Biochemist: A tryptophan on one target helix touches both helices of this 63-residue minibinder. The target is Paramecium 4a-hydroxytetrahydrobiopterin dehydratase.

Target sequence: MYRYVSSELGFRTPALINSIKIFVRDFSDVPSISVSRLNTEEISQALEIHSLSWQQSKDSTKLIKEFTFTNFKQTFVFMGSVSQVADQMQHFPKWVQKGNKVTVEMTTQDCRGISVKDILLAYTMESIANDVESQTVENVCDTIKVQTNQLLNNWNSNFTKTEELFQGFQKNIVQL

Starting binder: DAKEAAERLRQSMEDAEEAKKRFQEKQQNGEEPSNDDWEDLFFKLLEFYFYQYLFISFIKKNS

The predicted pose of the binder on its target:
Amino acid sequence: MYRYVSSELGFRTPALINSIKIFVRDFSDVPSISVSRLNTEEISQALEIHSLSWQQSKDSTKLIKEFTFTNFKQTFVFMGSVSQVADQMQHFPKWVQKGNKVTVEMTTQDCRGISVKDILLAYTMESIANDVESQTVENVCDTIKVQTNQLLNNWNSNFTKTEELFQGFQKNIVQL
Amino acid sequence: DAKEAAERLRQSMEDAEEAKKRFQEKQQNGEEPSNDDWEDLFFKLLEFYFYQYLFISFIKKNS
């Protein structure tokens, strides 16, 4: 019987998080990881050990946090930095940016709950938020310019990909 | 639903394209884009890539 990462944890949650840190020096390796749903206790231990101030939904299927920044420009830098990691992980949060706040929900659809991918992204988001809060206004503006150029590098490819998706989607709707 | 997801993606793509066009027109005219211009483009691109990811994930789940 194959054991998933969470089901093979005969060792404690600190060892799981440390293994994630070692493994995810390259976030591009995360999509190949098979994951299982964590139970409430595993989630609570992971959050406590790494001092992650996230809440679990009542059914423990979602991690929830509201980030508050000094100004709205910092929210853009935060979301841009998180998006780069999320793209490499192929694992994205659901979020809403409003003023100087970003409200985040995370879950792993593959296991219909919270997995180690959600814990890793939560840890990474808090690290990014701390870095963003330590930046000067000038550094925030420079970071936005750099990240904008990075997003533009893939514009033509992503635009074309989206148009092809729409053509396929519209054909399916018409046939119905 | 699938129609709602497609509409959000379409709107974000149009918004990103418009922001990109305005940004590039300023550069072509020798005008230096302001910090507000950079931020508007940045946010529009992020929204587009986010909704693209959501839509792809949705259609894979239902295919």
């Amino acid at each position: 019987m194959y054991r998933y990462v969470s089901s093979e944890l005969g060792f404690r949650t600190p060892a799981l998080i440390n293994s994630i840190k070692i493994f995810v020096r390259d976030f591009s390796d995360v999509p190949s990881i098979s994951v299982s749903r964590l139970n409430t206790e595993e989630i609570s231990q992971a959050l406590e050990i790494h001092s992650l101030s996230w809440q679990q939904s009542k059914d423990s299927t979602k991690l929830i946090k509201e980030f508050t920044f000094t100004n709205f420009k910092q929210t853009f830098v935060f979301m841009g930095s998180v998006s780069q990691v999320a793209d490499q992980m192929q694992h994205f949060p659901k979020w809403v940016q409003k003023g100087n706040k970003v409200t985040v929900e995370m879950t792993t659809q593959d296991c219909r709950g919270i997995s180690v991918k959600d814990i890793l992204l939560a840890y990474t988001m808090e690290s990014i938020a701390n870095d963003v809060e330590s930046q000067t206004v000038e550094n925030v503006c420079d970071t936005i310019k750099v990240q904008t150029n990075q997003l533009l590098n893939n514009w033509n490819s992503n635009f074309t990909k989206t148009e092809e998706l729409f053509q396929g989607f519209q054909k399916n709707i018409v046939q119905l | 639903d699938a129609k709602e997801a497609a509409e959000r993606l379409r709107q974000s793509m149009e918004d990103a394209e418009e922001a990109k066009k305005r940004f590039q027109e300023k550069q072509q005219n020798g005008e230096e884009p302001s910090n507000d211009d950079w931020e508007d483009l940045f946010f529009k691109l992020l929204e587009f890539y986010f909704y693209q990811y959501l839509f792809i994930s949705f259609i894979k789940k239902n295919s």

Structural biologist: That is Trp155. Here, residues numbered above 63 are the target's, and the rest are the binder's. The structures and binding outcomes are all computational predictions, not measurements.

Biochemist: Lys20 touches Leu152 and Trp155, while Glu39 forms a salt bridge with Lys73. Would you expect glutamine in place of Lys20, with arginine in place of Glu39, to help engagement?

Structural biologist: No, they should hinder it severely. No reliable pose emerges. Arginine may repel Lys73, but either swap could be responsible.

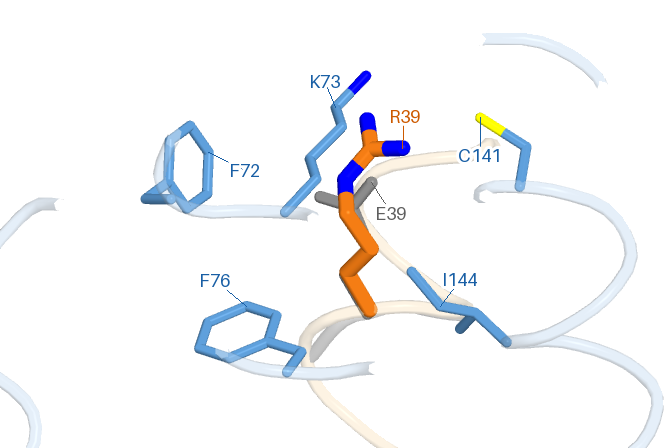
Arginine (orange) in place of Glu39 (gray), overlaid on the earlier pose, near target Lys73 and Phe76 (blue). Throughout, dashed lines are the polar contacts of just the one model drawn; the text goes by what most predictions agree on, which may be fewer bonds.

Biochemist: Phe50 rests against Trp95. Is tyrosine in its place an improvement?

Structural biologist: Yes, a predicted improvement, and it carries forward. Tyrosine touches Phe92 and hydrogen-bonds to the Pro93 backbone, so its hydroxyl probably anchors the ring against this loop.

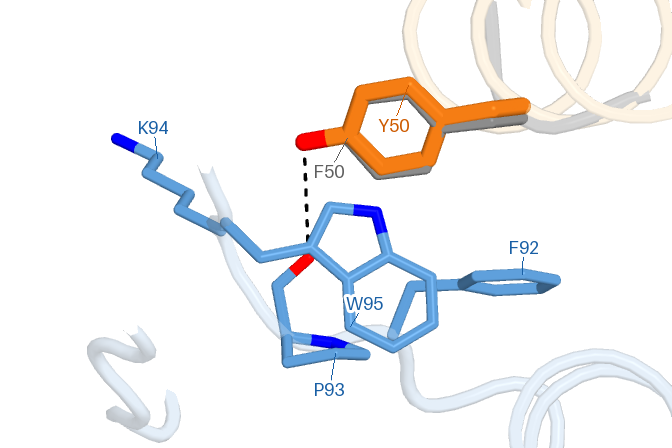
Tyrosine in place of Phe50, near target Phe92, Pro93 and Trp95.

Biochemist: Tyr49 and Tyr50 bond to the backbones of Leu151 and Pro93, respectively. Does a mutant with phenylalanine in place of both lose affinity?

Structural biologist: Yes, predicted affinity is lost. Phe49 still touches Leu151 and Asn158, but Phe50 only grazes Pro93 and Trp95. Both backbone bonds go, though undoing the previous gain may be explanation enough.

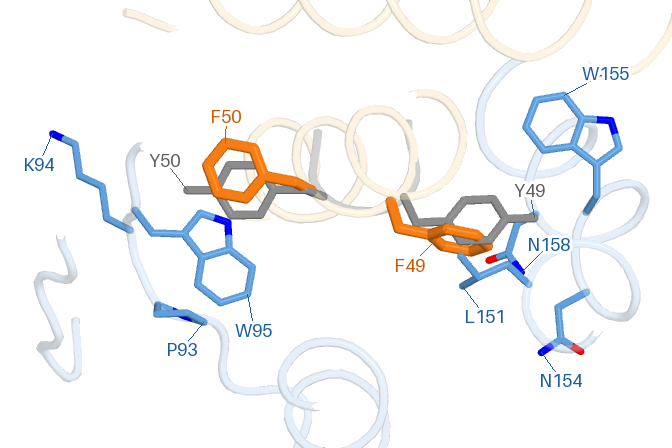
Phenylalanines in place of Tyr49 and Tyr50, near target Pro93 and Leu151.

Biochemist: Met13 touches Phe159, Thr162 and Phe166; Tyr53 bonds to the Gln90 backbone and touches His91 and Phe92. Is glutamine in place of Met13, with arginine in place of Tyr53, harmful or helpful?

Structural biologist: Very helpful, the model suggests, and both join the best design so far. Gln13 hydrogen-bonds to Glu163, while Arg53 forms a salt bridge with Asp87 and bonds to Asn158. Pairing with these acidic groups probably helps, though neither swap can be credited alone.

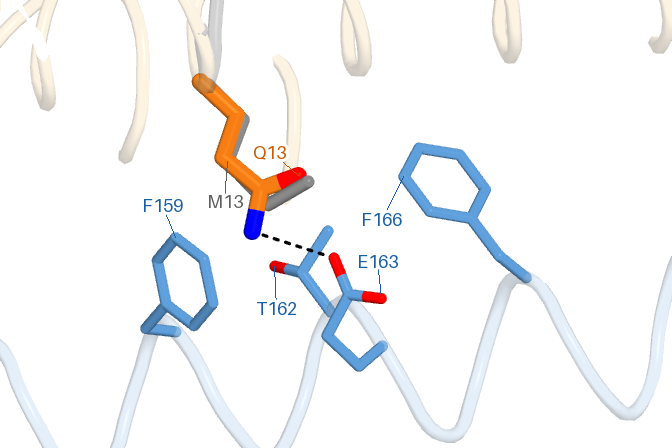
Glutamine in place of Met13, near target Phe159, Thr162 and Glu163.

Biochemist: Gln52 bonds to Thr162 and the Asn158 backbone. Would you expect arginine in its place to help?

Structural biologist: No, it should hinder engagement. Arginine keeps only the Thr162 bond, and Tyr50 and Arg53 lose their bonds to Pro93 and Asn158. The longer side chain may unsettle this polar network.

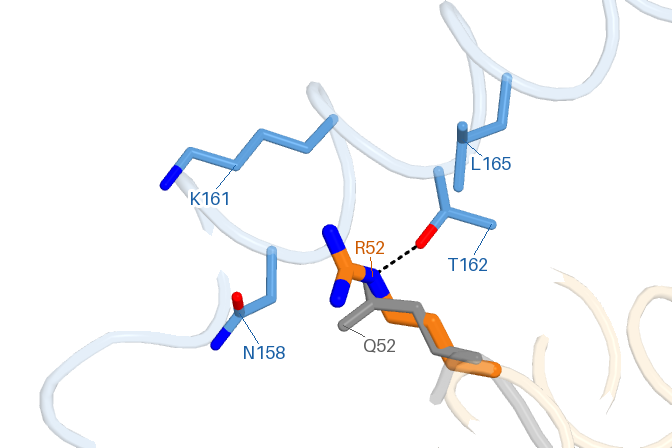
Arginine in place of Gln52, near target Asn158 and Thr162.

Biochemist: Asn35 just brushes Cys141 and Lys145. Does aspartate in its place improve on the best design so far?

Structural biologist: No, it's predicted to be on par, so asparagine stays. Aspartate only skims those residues and Lys73, perhaps too loosely for its charge to matter.

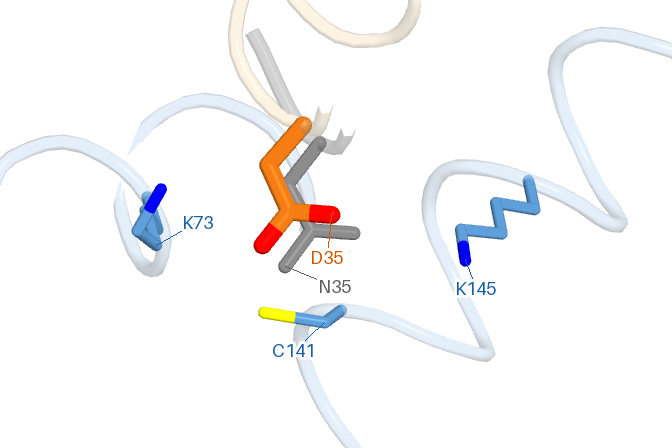
Aspartate in place of Asn35, near target Lys73, Cys141 and Lys145.

Biochemist: Leu46 nestles against Met79, Gly80 and Leu151, and Lys61 touches Gln109. Does glutamine in place of Leu46, with glutamate in place of Lys61, cost affinity?

Structural biologist: Yes, computed affinity falls. Glu61 still touches Gln109, while Gln46 trades hydrophobic packing for a bond to the Gly80 backbone. That may be a poor exchange, although this mutant doesn't isolate it.

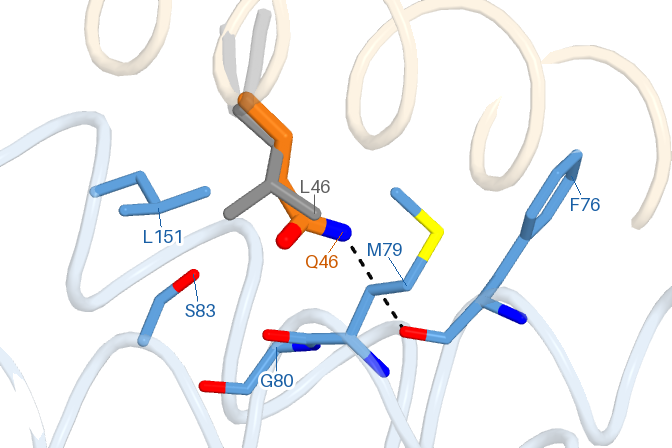
Glutamine in place of Leu46, near target Met79, Gly80 and Leu151.

Biochemist: Is glutamine in place of Leu46 alone, at that same patch, harmful or helpful?

Structural biologist: Very harmful, by prediction. Glutamine bonds to the Phe76 and Gly80 backbones, which probably cannot repay burying an amide where leucine fits. The contacts don't explain why the double swap suffers less.

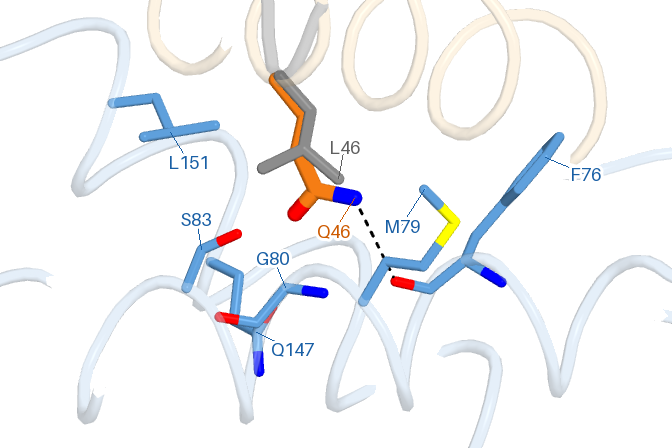
Glutamine in place of Leu46, near target Phe76, Met79 and Gly80.

Biochemist: Glu39 pairs with Lys73, and Phe42 lies among Phe76, Ile144, Gln147, Thr148 and Leu151. Would you expect leucine in place of both to help?

Structural biologist: No, it should greatly hinder engagement. Leu39 touches Phe72, Phe76 and Ile144 but cannot form the salt bridge, and Leu42 misses Leu151. Both losses plausibly contribute.

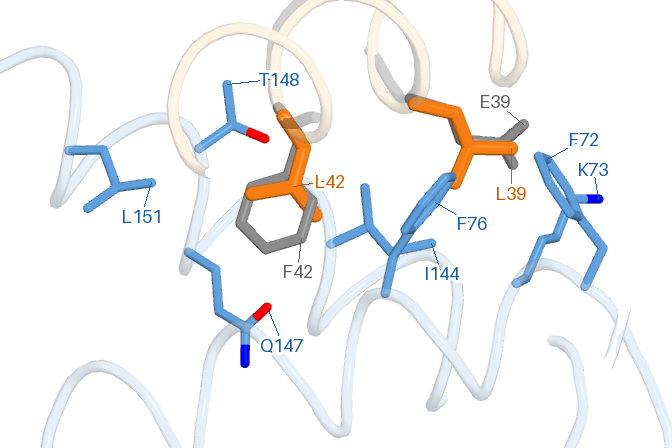
Leucines in place of Glu39 and Phe42, near target Lys73, Phe76 and Leu151.

Biochemist: Ala6 touches Phe169. Is glutamate in its place an improvement?

Structural biologist: No, modelled binding is level, and alanine stays. Glutamate adds contact with Phe166 and a bond to Gln170, perhaps offset by the cost of shedding water.

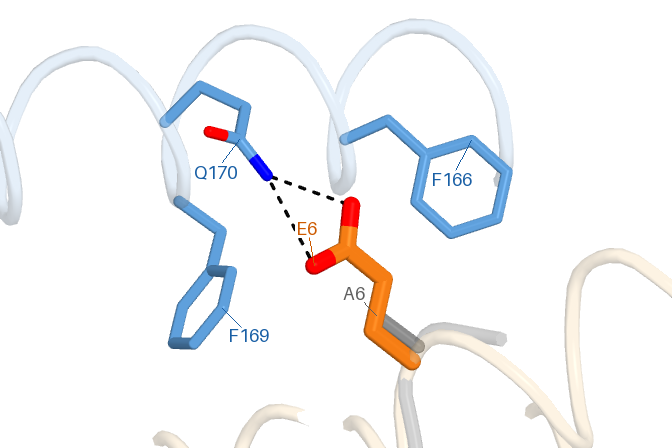
Glutamate in place of Ala6, near target Phe166, Phe169 and Gln170.

Biochemist: Phe42 spans two target helices, from Phe76 to Leu151. Does the mutant with only leucine in its place lose affinity?

Structural biologist: Yes, a loss is predicted, though smaller than with Glu39 also replaced. Leucine keeps the other contacts but again misses Leu151, suggesting that the ring's reach matters.

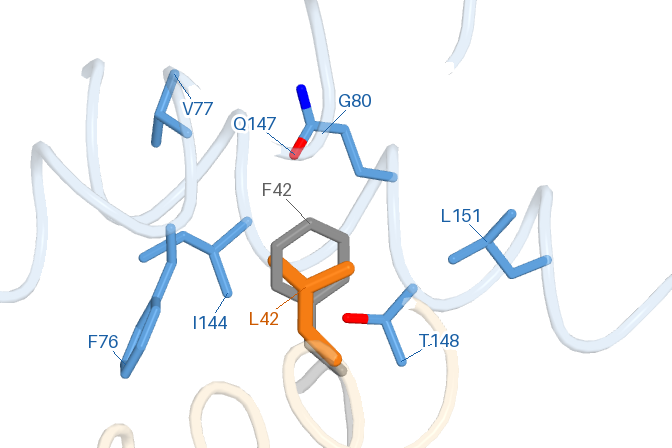
Leucine in place of Phe42, near target Phe76, Ile144 and Leu151.

Biochemist: Leu46 meets Met79, Gly80 and Leu151; Phe48 lies along Trp155, Asn158 and Thr162. Is glutamine in place of Leu46, with alanine in place of Phe48, harmful or helpful?

Structural biologist: Harmful, the model indicates. Gln46 touches only Gly80, and Ala48 only Trp155. Lost packing is the likely cause, but glutamine alone fares worse, so alanine's role is unclear.

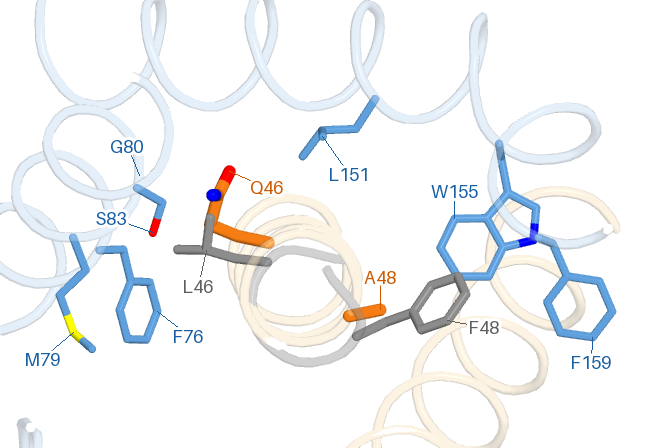
Glutamine in place of Leu46 and alanine in place of Phe48, near target Gly80 and Trp155.

Biochemist: Phe43 leans on Phe76. Would you expect proline in its place to help?

Structural biologist: No, predicted engagement seems unaffected, and the swap isn't kept. Proline often strains helices, but it still touches Phe76, so the aromatic ring looks dispensable.

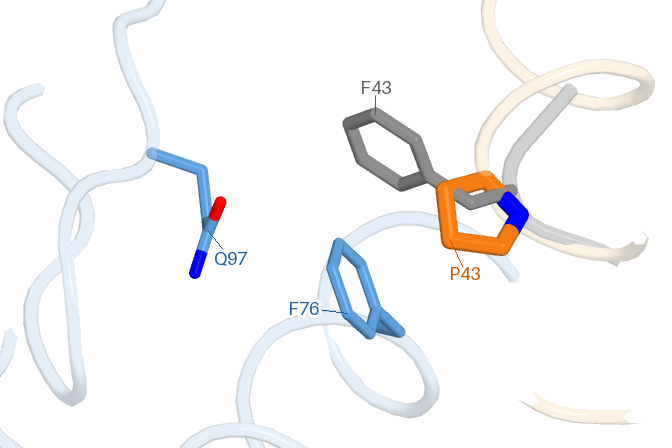
Proline in place of Phe43, near target Phe76 and Gln97.

Biochemist: Tyr49 bonds to the Leu151 backbone and touches Asn158. Is phenylalanine in its place, by itself, an improvement?

Structural biologist: No, it's computed to be on par, and tyrosine stays. The ring settles against Ser83, Asp87, Phe92 and Leu151, perhaps offsetting the lost bond. That points to position 50 in the double phenylalanine mutant's setback.

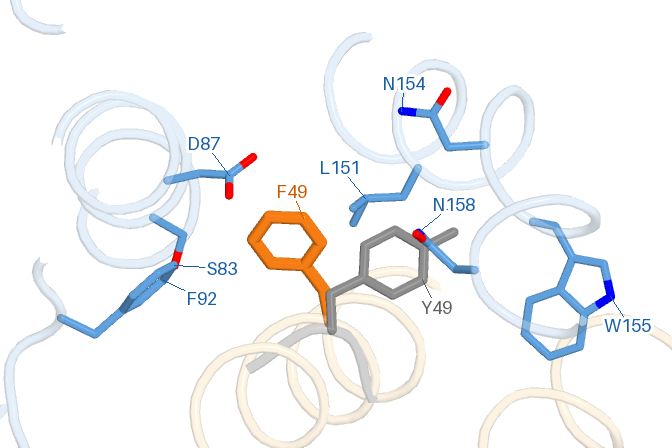
Phenylalanine in place of Tyr49, near target Ser83, Asp87, Phe92 and Leu151.

Biochemist: Leu9 sits against Thr162 and Phe166. Does tyrosine in its place cost affinity?

Structural biologist: Yes, predicted affinity drops. Tyrosine keeps both contacts and bonds to Glu163, but Gln13, Glu17 and Phe48 lose some packing. Its bulk may nudge them off the target helix.

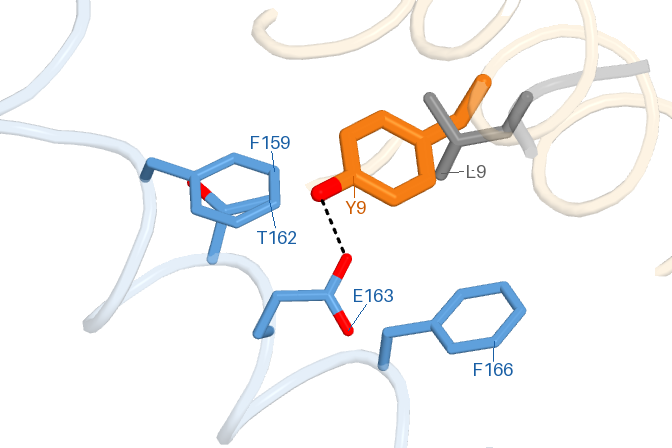
Tyrosine in place of Leu9, near target Thr162, Glu163 and Phe166.

Biochemist: Back at the Phe76 contact, is alanine in place of Phe43 harmful or helpful?

Structural biologist: Neither, in the model, so phenylalanine stays. Even alanine reaches Phe76, again suggesting that little bulk is needed here.

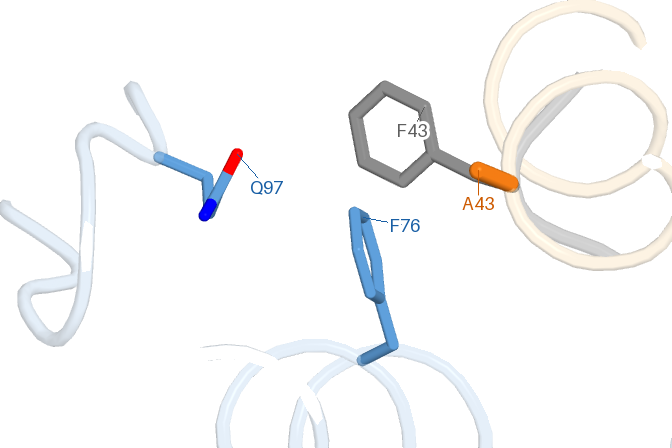
Alanine in place of Phe43, near target Phe76 and Gln97.

Biochemist: Trp38 covers Lys145, Thr148 and Asn149. Would you expect leucine in its place to help?

Structural biologist: No, it should hinder engagement. Leucine picks up Ile144 but loses Asn149, and probably cannot cover this helix as the broad indole does.

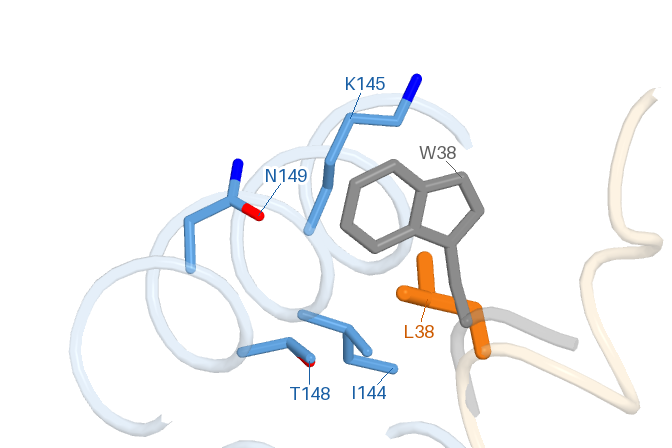
Leucine in place of Trp38, near target Ile144, Lys145, Thr148 and Asn149.

Biochemist: Which design is best overall?

Structural biologist: The one with glutamine in place of Met13, tyrosine in place of Phe50 and arginine in place of Tyr53. Its interface is confidently modelled, and its predicted binding is far better than the starting binder's.

Final binder: DAKEAAERLRQSQEDAEEAKKRFQEKQQNGEEPSNDDWEDLFFKLLEFYYYQRLFISFIKKNS

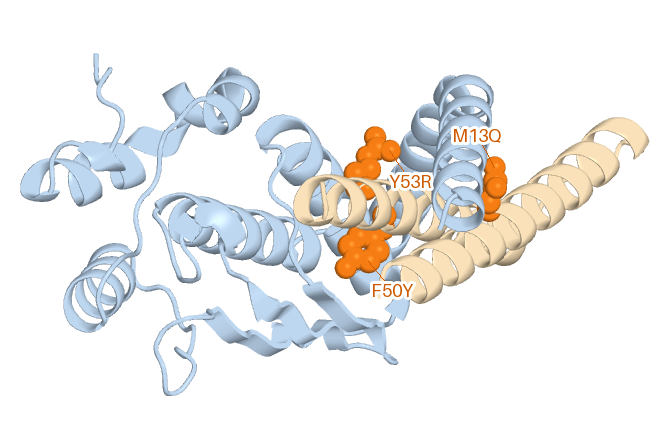
The final complex, with the target pale blue, the binder pale orange and the changed side chains as orange spheres.

Biochemist: What does this target want from a binder?

Structural biologist: The predictions favor large aromatics at 38 and 42 and leucine at 46 against the target's helices, with a compact leucine at 9. Around that packing, they favor matched polar groups: Tyr50 for the Pro93 backbone, Gln52 for Asn158 and Thr162, and, judged only together, Gln13 and Arg53 for Glu163 and Asp87. Glu39 opposite Lys73 looks worth keeping, though no mutant changes it alone.

Positions 6, 35, 43 and 49 tolerate the swaps tried. The predictions argue against shrinking 38 or 42 to leucine, enlarging 9 or 52, or putting polar glutamine at 46, even where a new hydrogen bond forms.